# Minibinder mutations against a heavy-metal-associated domain

The target was a heavy-metal-associated domain-containing protein from a Deltaproteobacteria bacterium, and the binder was a 90-residue minibinder.

Target sequence: MSAVVNLTVEGMTCGGCASSVRRVLAEDEAVLEVLEVNVAERRASLRVDEARLDRARLAQRVEDAGFSVPE

Starting binder: GYEEKVERVAREMSDDGRGYARHLLARLRALLERERGEEARARMRRQAYMIVRFLREEDGNEEGAEALKSLIDEDFEGFVRDMLEALERR

The target site included the stretch from Gly11 to Cys17, a helical face bearing Ser19, Ser20, Arg23 and Glu27, and a helix end and loop running from Glu63 to Phe67. Its glycines left backbone within reach of the binder's second and third helices.

All structures and outcomes here came from a model's predictions, not from laboratory measurements. Mutations were made in the binder, and each design was compared with the parent sequence, the best found up to that point.

## Leu24→Lys/Phe54→Tyr/Glu58→Gln

Leu24→Lys/Phe54→Tyr/Glu58→Gln gave a large predicted loss. In the parent, Leu24 grazed target Ala65 and Gly66, Phe54 rested on target Gly16, and Glu58 formed a salt bridge with target Arg23. The design added polarity at two hydrophobic positions and removed that charge pair. No reliable pose emerged to show which mattered.

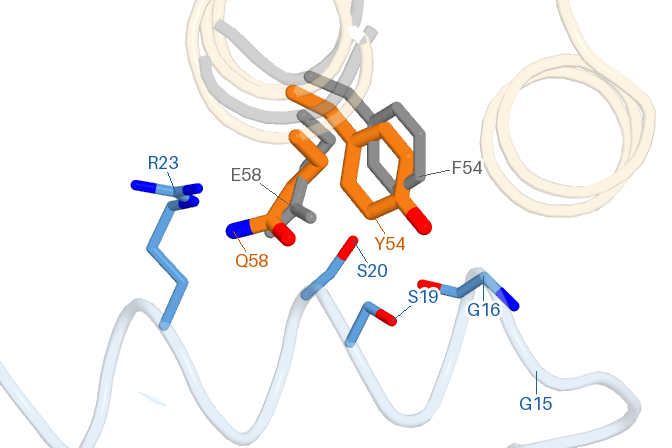
Phe54→Tyr/Glu58→Gln laid onto the parent's pose near target Gly16 and Arg23, with old side chains gray, new ones orange and target residues blue. The close-ups each come from a single predicted structure, whose polar contacts are dashed; the text goes by what most predictions agree on, which may be fewer bonds.

## Tyr20→Phe/Gln47→Val

Tyr20→Phe/Gln47→Val was a much poorer predicted binder. Tyr20 had lain against target Gly16, Cys17, Ser20 and Phe67 and hydrogen-bonded to the Ala65 backbone, while Gln47 bonded to the target's Glu63 backbone. Neither new side chain could make such bonds, which may explain why the model could not place the binder confidently.

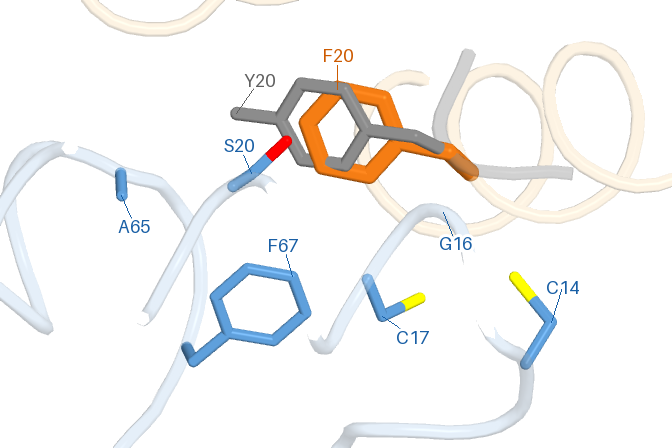
Tyr20→Phe beside target Gly16, Cys17, Ser20, Ala65 and Phe67.

## His23→Ala/Gln47→Phe

His23→Ala/Gln47→Phe was predicted to impair binding. His23 had hydrogen-bonded to the backbone of target Gly11 and Gly66 and touched Cys17 and Phe67, whereas alanine only brushed Thr13 and Cys17. Phe47 traded the bond to target Glu63 for packing against Asp64 and Gly66. New contacts from binder Leu24 to target Gly66 and binder Arg27 to target Ser68 apparently did not compensate.

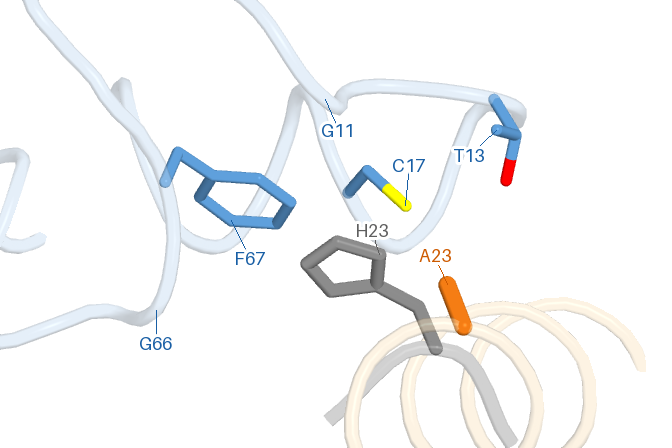
His23→Ala among target Gly11, Thr13, Cys17, Gly66 and Phe67.

## Asp16→Leu/Gly19→Trp/Arg27→Leu

With Asp16→Leu/Gly19→Trp/Arg27→Leu, the design was far less likely to bind, by the model, and its placement was uncertain. Asp16 and Arg27 had hydrogen-bonded to the backbone of target Gly16 and Gly66, respectively, which leucine side chains cannot do. Gly19 had just reached target Cys14 and Cys17, so tryptophan may also have lacked room.

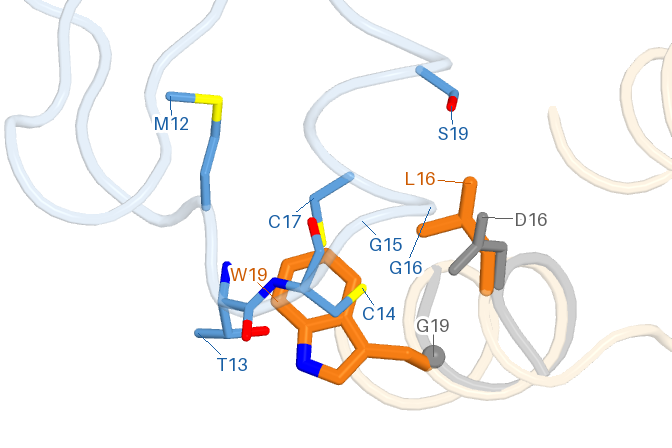
Asp16→Leu/Gly19→Trp laid onto the parent's pose near target Cys14, Gly16 and Cys17.

## Tyr20→Ile/His23→Asp

A large predicted loss followed Tyr20→Ile/His23→Asp. Both original rings had packed against target Cys17 and Phe67 while hydrogen-bonding to target backbone. No dependable pose remained, plausibly because branched isoleucine and short, charged aspartate could not reproduce that combination of flat surface and polar reach.

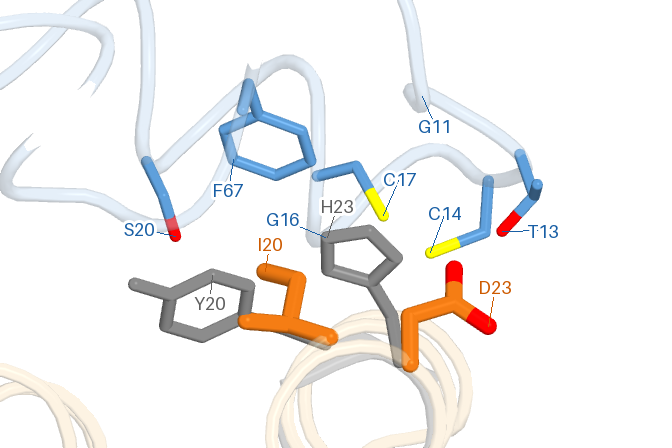
Tyr20→Ile/His23→Asp laid onto the parent's pose near target Gly11, Cys17 and Phe67.

## Leu55→Arg/Glu57→Arg/Glu58→Asn

Leu55→Arg/Glu57→Arg/Glu58→Asn was predicted to improve binding and became the parent sequence. Both glutamates had formed salt bridges with target Arg23, but Glu57 also sat near the like-charged target Glu27. Arg57 paired with Glu27 instead, while still lying against Arg23. Asn58 hydrogen-bonded to target Arg23 and the Ser19 backbone.

Binder Phe54 extended its packing to target Ser19 and Ser20, and binder Asp16 lost touch with target Gly15. Position 55 made no lasting target contact in either form. A better polar match seemed a likely cause, though no mutation was tested alone.

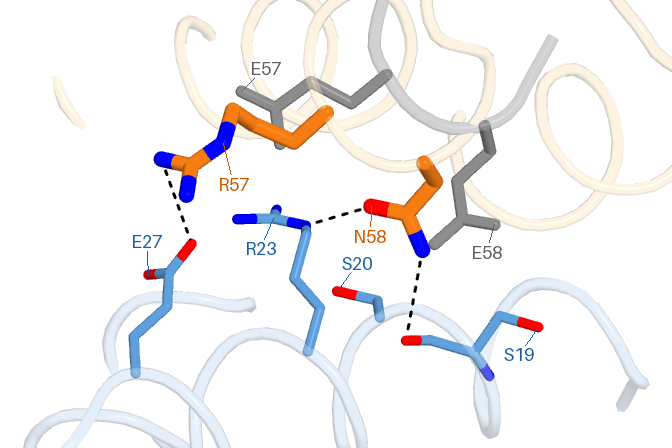
Glu57→Arg/Glu58→Asn facing target Ser19, Ser20, Arg23 and Glu27.

## Arg27→Ala/Arg57→Met

Arg27→Ala/Arg57→Met produced a large predicted loss. The pose shifted, with Ala27 meeting target Cys14 where Arg27 had met Gly66. Met57 had no stable contact to replace the salt bridge with target Glu27. Binder Arg43 and Arg46 reached target Glu63, but binder Asp16 and Tyr20 left target Gly16. One or both of the replaced arginines may have helped set the orientation.

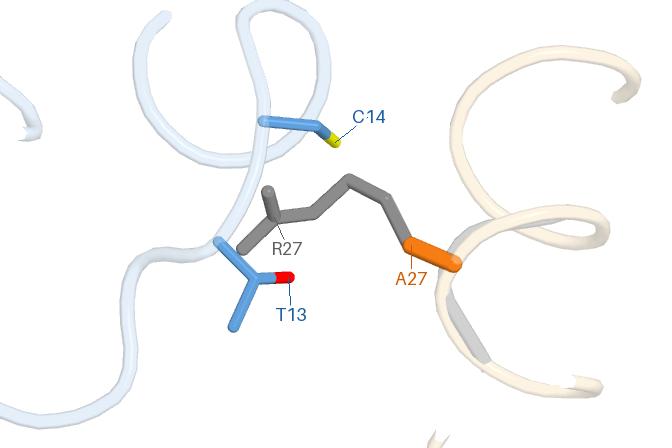
Arg27→Ala near target Thr13 and Cys14, with the old binder laid onto the new pose.

## His23→Tyr/Arg53→Lys

His23→Tyr/Arg53→Lys was a better predicted binder and was carried forward. Tyr23 kept histidine's contacts with target Gly11, Cys17 and Phe67 and its bond to the Gly66 backbone, and added packing on Gly66. Lys53 retained the salt bridge to target Glu27 without arginine's close approach to target Arg23. Fuller packing or reduced repulsion could have outweighed the loss of two other links, binder Arg27's packing on target Gly66 and binder Asn58's hydrogen bond to target Arg23.

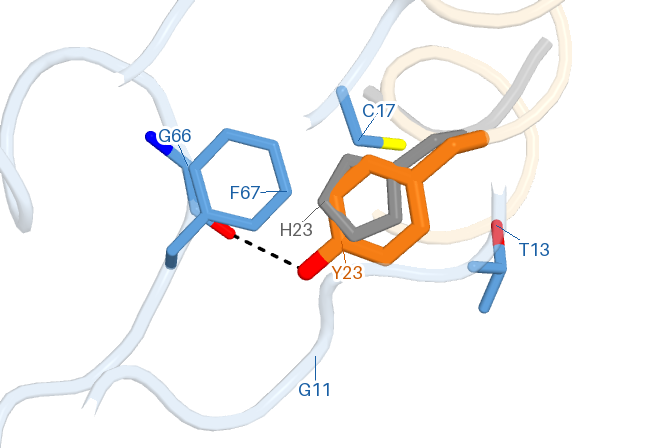
His23→Tyr among target Gly11, Cys17, Gly66 and Phe67.

## Arg11→Ala/Lys53→Glu

Arg11→Ala/Lys53→Glu gave a predicted gain and became the next parent sequence. Position 11 had no persistent target contact before or after. Glu53 gave up the salt bridge to target Glu27 and only grazed target Arg23. Binder Asn58 regained its bond to that arginine, while hydrogen bonds from binder Asp16 to target Gly16 and binder Tyr20 to target Ser20 disappeared. These contacts did not clearly explain the gain, although less positive charge near Arg23 may have helped.

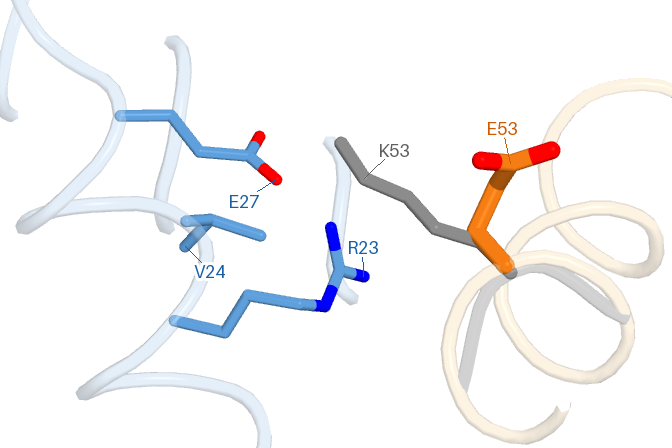
Lys53→Glu near target Arg23, Val24 and Glu27.

## Tyr23→Trp/Met44→Leu/Glu53→Arg

Tyr23→Trp/Met44→Leu/Glu53→Arg was predicted to impair binding severely, and no trustworthy pose was found. Tryptophan may have been too broad for tyrosine's place between target Gly11 and Gly66. Arg53 restored positive charge near target Arg23, though earlier parents had tolerated it. Met44 had made no regular target contact.

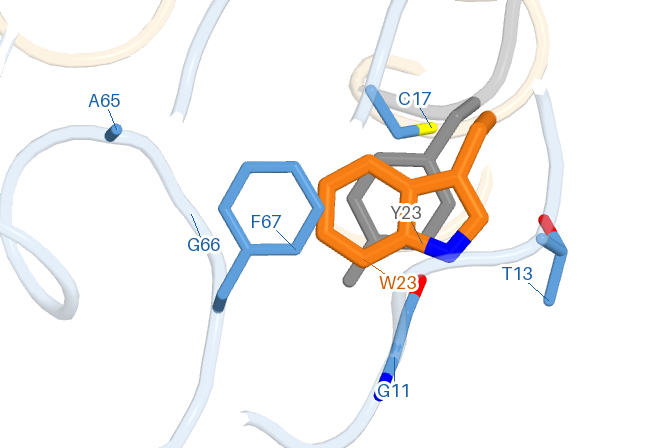
Tyr23→Trp beside target Gly11, Cys17, Gly66 and Phe67.

## Met50→Tyr/Asn58→Trp

The model judged Met50→Tyr/Asn58→Trp much less likely to bind. Tyr50 spread methionine's contact with target Ala65 to Val24 and Asp64, and binder Arg27 again packed on target Gly66. Trp58 still lay against target Arg23 but lost asparagine's hydrogen bonds to it and to the Ser19 backbone. The extra packing seemed a poor exchange for those bonds.

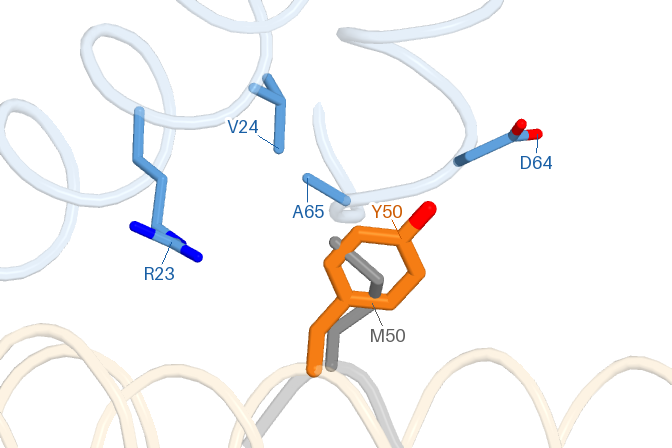
Met50→Tyr beside target Arg23, Val24, Asp64 and Ala65.

## Tyr23→Phe/Glu53→Asp/Phe54→Trp

Tyr23→Phe/Glu53→Asp/Phe54→Trp was a far poorer predicted binder. Phe23 kept tyrosine's packing but, lacking the hydroxyl, lost the bond to target Gly66. Asp53 sat near the like-charged target Glu27. Trp54 preserved phenylalanine's contacts and added a bond to the target's Gly16 backbone, yet binder Asn58 lost its Ser19 bond and Arg23 packing on the target. Any of these polar setbacks could have contributed.

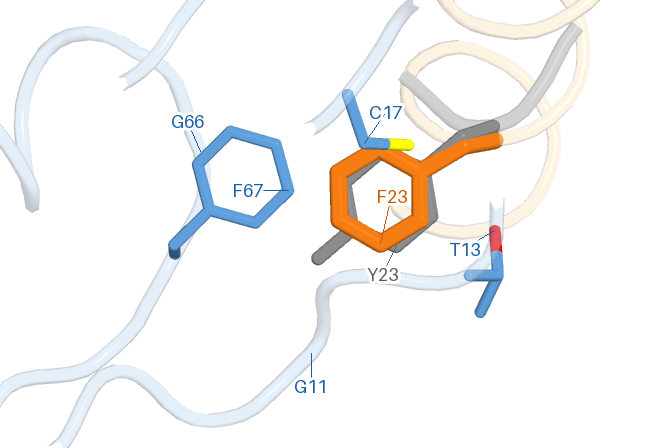
Tyr23→Phe among target Gly11, Cys17, Gly66 and Phe67.

## Phe54→Thr/Arg57→Asp

For Phe54→Thr/Arg57→Asp, the predicted loss was large. Thr54 hydrogen-bonded to target Arg23 but gave up the ring's coverage of Gly16, Ser19 and Ser20. Asp57 formed a salt bridge with target Arg23 in place of the one to Glu27, and binder Asn58 lost its hold on target Ser19 and Arg23. Pairing with Arg23 apparently could not replace the wider network, even with some added packing elsewhere.

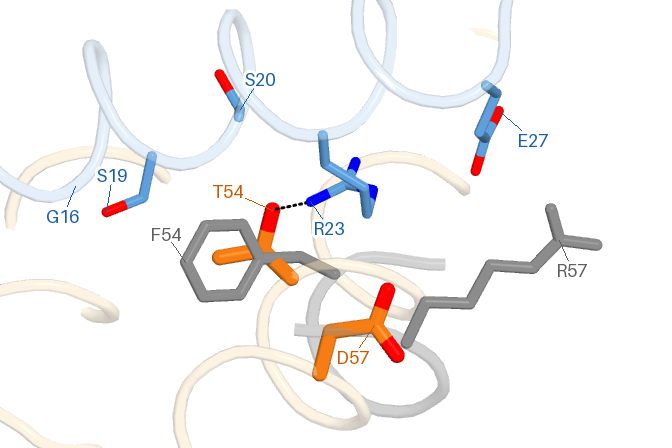
Phe54→Thr/Arg57→Asp facing target Gly16, Ser19, Ser20, Arg23 and Glu27.

## Arg27→Ala/Glu53→Pro

Arg27→Ala/Glu53→Pro was predicted to impair binding greatly and left the pose unresolved. Arg27 and Glu53 had only skimmed target Gly66 and Arg23, respectively, so lost contacts explained little. Proline lacks a backbone amide hydrogen and may have distorted the third helix, which carried much of the interface.

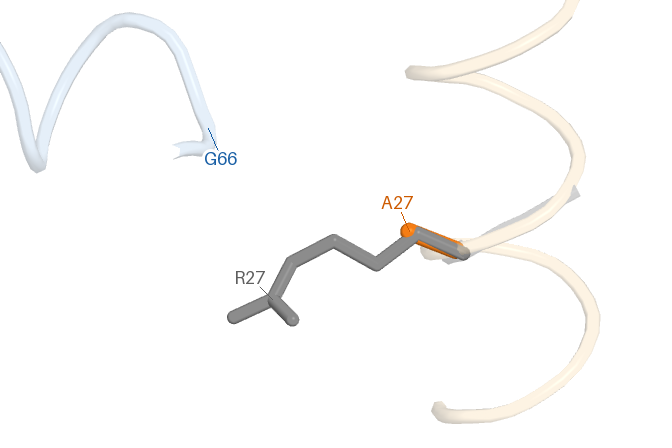
Arg27→Ala laid onto the parent's pose beside target Gly66.

## Tyr20→Leu/Glu53→Asp

Tyr20→Leu/Glu53→Asp led to a large predicted loss, with no convincing placement on the target. Leucine could neither make tyrosine's bond to the target's Ala65 backbone nor offer a flat ring to Gly16, Ser20 and Phe67. Asp53 may also have brought its charge near target Glu27, as it had before.

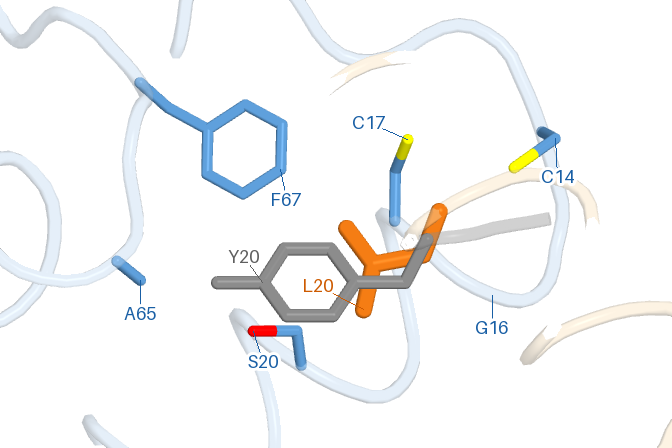
Tyr20→Leu laid onto the parent's pose near target Gly16, Ser20, Ala65 and Phe67.

## Leu24→Phe/Gln47→Glu

Leu24→Phe/Gln47→Glu was much less likely to bind, by the model, which found no firm pose. Gln47 had hydrogen-bonded to the backbone of target Glu63 and Asp64. Glutamate lacks the amide donor and would put negative charge beside those acidic residues. Phe24 may also have crowded target Ala65 and Gly66, which leucine had only brushed.

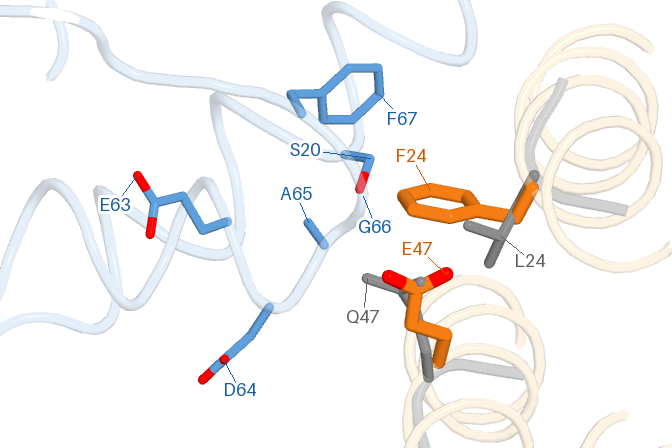
Leu24→Phe/Gln47→Glu laid onto the parent's pose near target Glu63, Asp64, Ala65 and Gly66.

## Asp16→Thr/Asn58→Tyr

Asp16→Thr/Asn58→Tyr made a much poorer predicted binder whose position was uncertain. Asp16 had rested on target Gly16, and Asn58 had bonded to target Ser19 and Arg23. Like tryptophan earlier, tyrosine was probably too large to reproduce the short amide's geometry, though an effect of Thr16 could not be excluded.

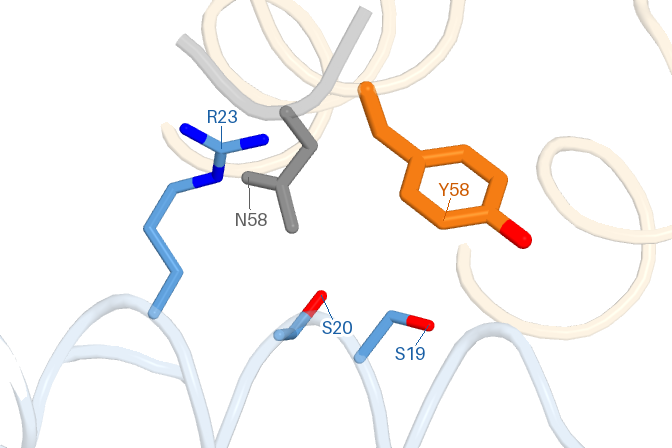
Asn58→Tyr beside target Ser19, Ser20 and Arg23.

## Arg27→Ser/Met50→Tyr

A large predicted loss accompanied Arg27→Ser/Met50→Tyr, and the model did not settle on a pose. Arg27 had made only glancing contact with target Gly66, while Met50 had packed on target Ala65. Tyr50 had now appeared in two poorer designs, suggesting that a rigid ring fitted less well than flexible methionine. However, every design that replaced Arg27 had also fared badly.

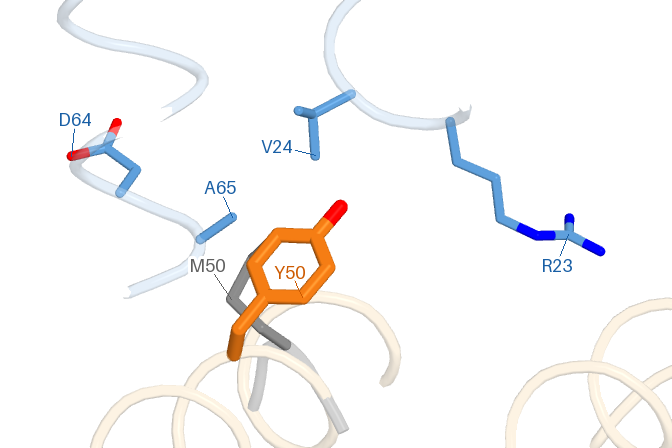
Met50→Tyr near target Val24, Asp64 and Ala65.

## Gln47→Asn/Met50→Ala

Gln47→Asn/Met50→Ala was predicted to impair binding sharply and yielded no reliable pose. Asparagine kept the amide but may have been too short to reach the backbone of target Glu63 and Asp64. Alanine removed most of the side chain that had covered target Ala65.

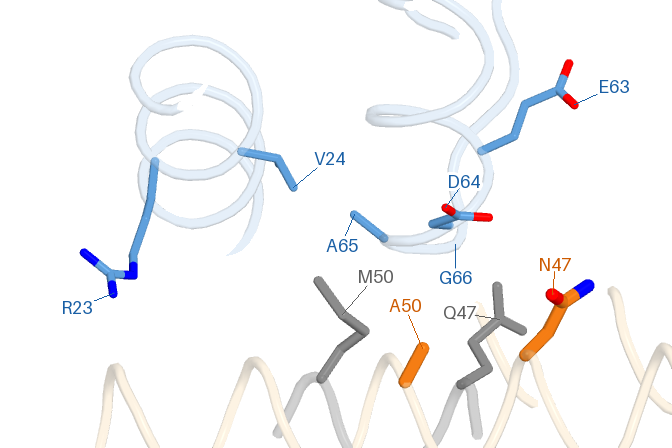
Gln47→Asn/Met50→Ala facing target Glu63, Asp64 and Ala65.

## Arg11→Ala/His23→Tyr/Arg53→Glu/Leu55→Arg/Glu57→Arg/Glu58→Asn

The best design overall carried these mutations relative to the start and was reached with Arg11→Ala/Lys53→Glu. It was a far better predicted binder than the starting sequence, and its interface was modelled with confidence.

Final binder: GYEEKVERVAAEMSDDGRGYARYLLARLRALLERERGEEARARMRRQAYMIVEFRRRNDGNEEGAEALKSLIDEDFEGFVRDMLEALERR

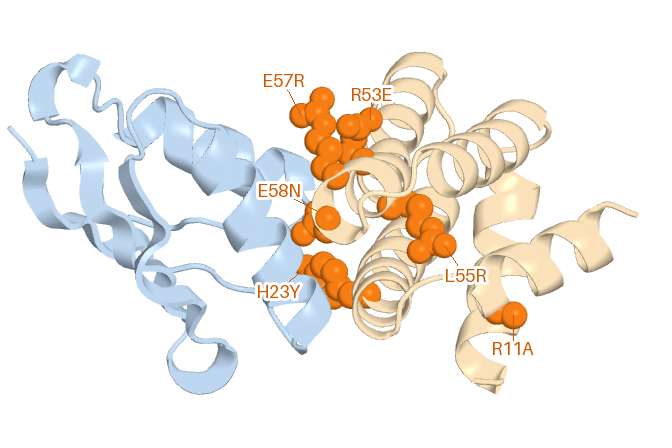
The final complex, with the target pale blue, the binder pale orange and side chains that differed from the start as orange spheres.

## What the predictions favored at this site

The predictions favored aromatic side chains that could also hydrogen-bond at binder positions 20 and 23. Tyr20 covered target Gly16, Ser20 and Phe67 and bonded to the Ala65 backbone, while Tyr23 lay against target Gly11, Cys17 and Phe67 and bonded to the Gly66 backbone. Binder Asp16 rested on target Gly16 nearby.

On the third helix, they favored a long neutral amide, Gln47, for the backbone of target Glu63 and Asp64, and flexible Met50 over target Ala65. Phe54 supplied a flat surface for target Gly16, Ser19 and Ser20. Long, positive Arg57 paired with target Glu27, and the short amide of Asn58 linked target Ser19 and Arg23. Glu53 and Arg27 were retained despite making little contact.

The predictions disfavored designs that removed the tyrosine hydroxyls, shortened or charged Gln47, put bulky rings at 50 or 58, replaced Arg27 or Arg57, or placed aspartate or proline at 53. Every design combined mutations, so these single-position preferences remained inferences. Overall, the model preferred keeping hydrogen bonds to the target's exposed backbone over adding bulk in their place.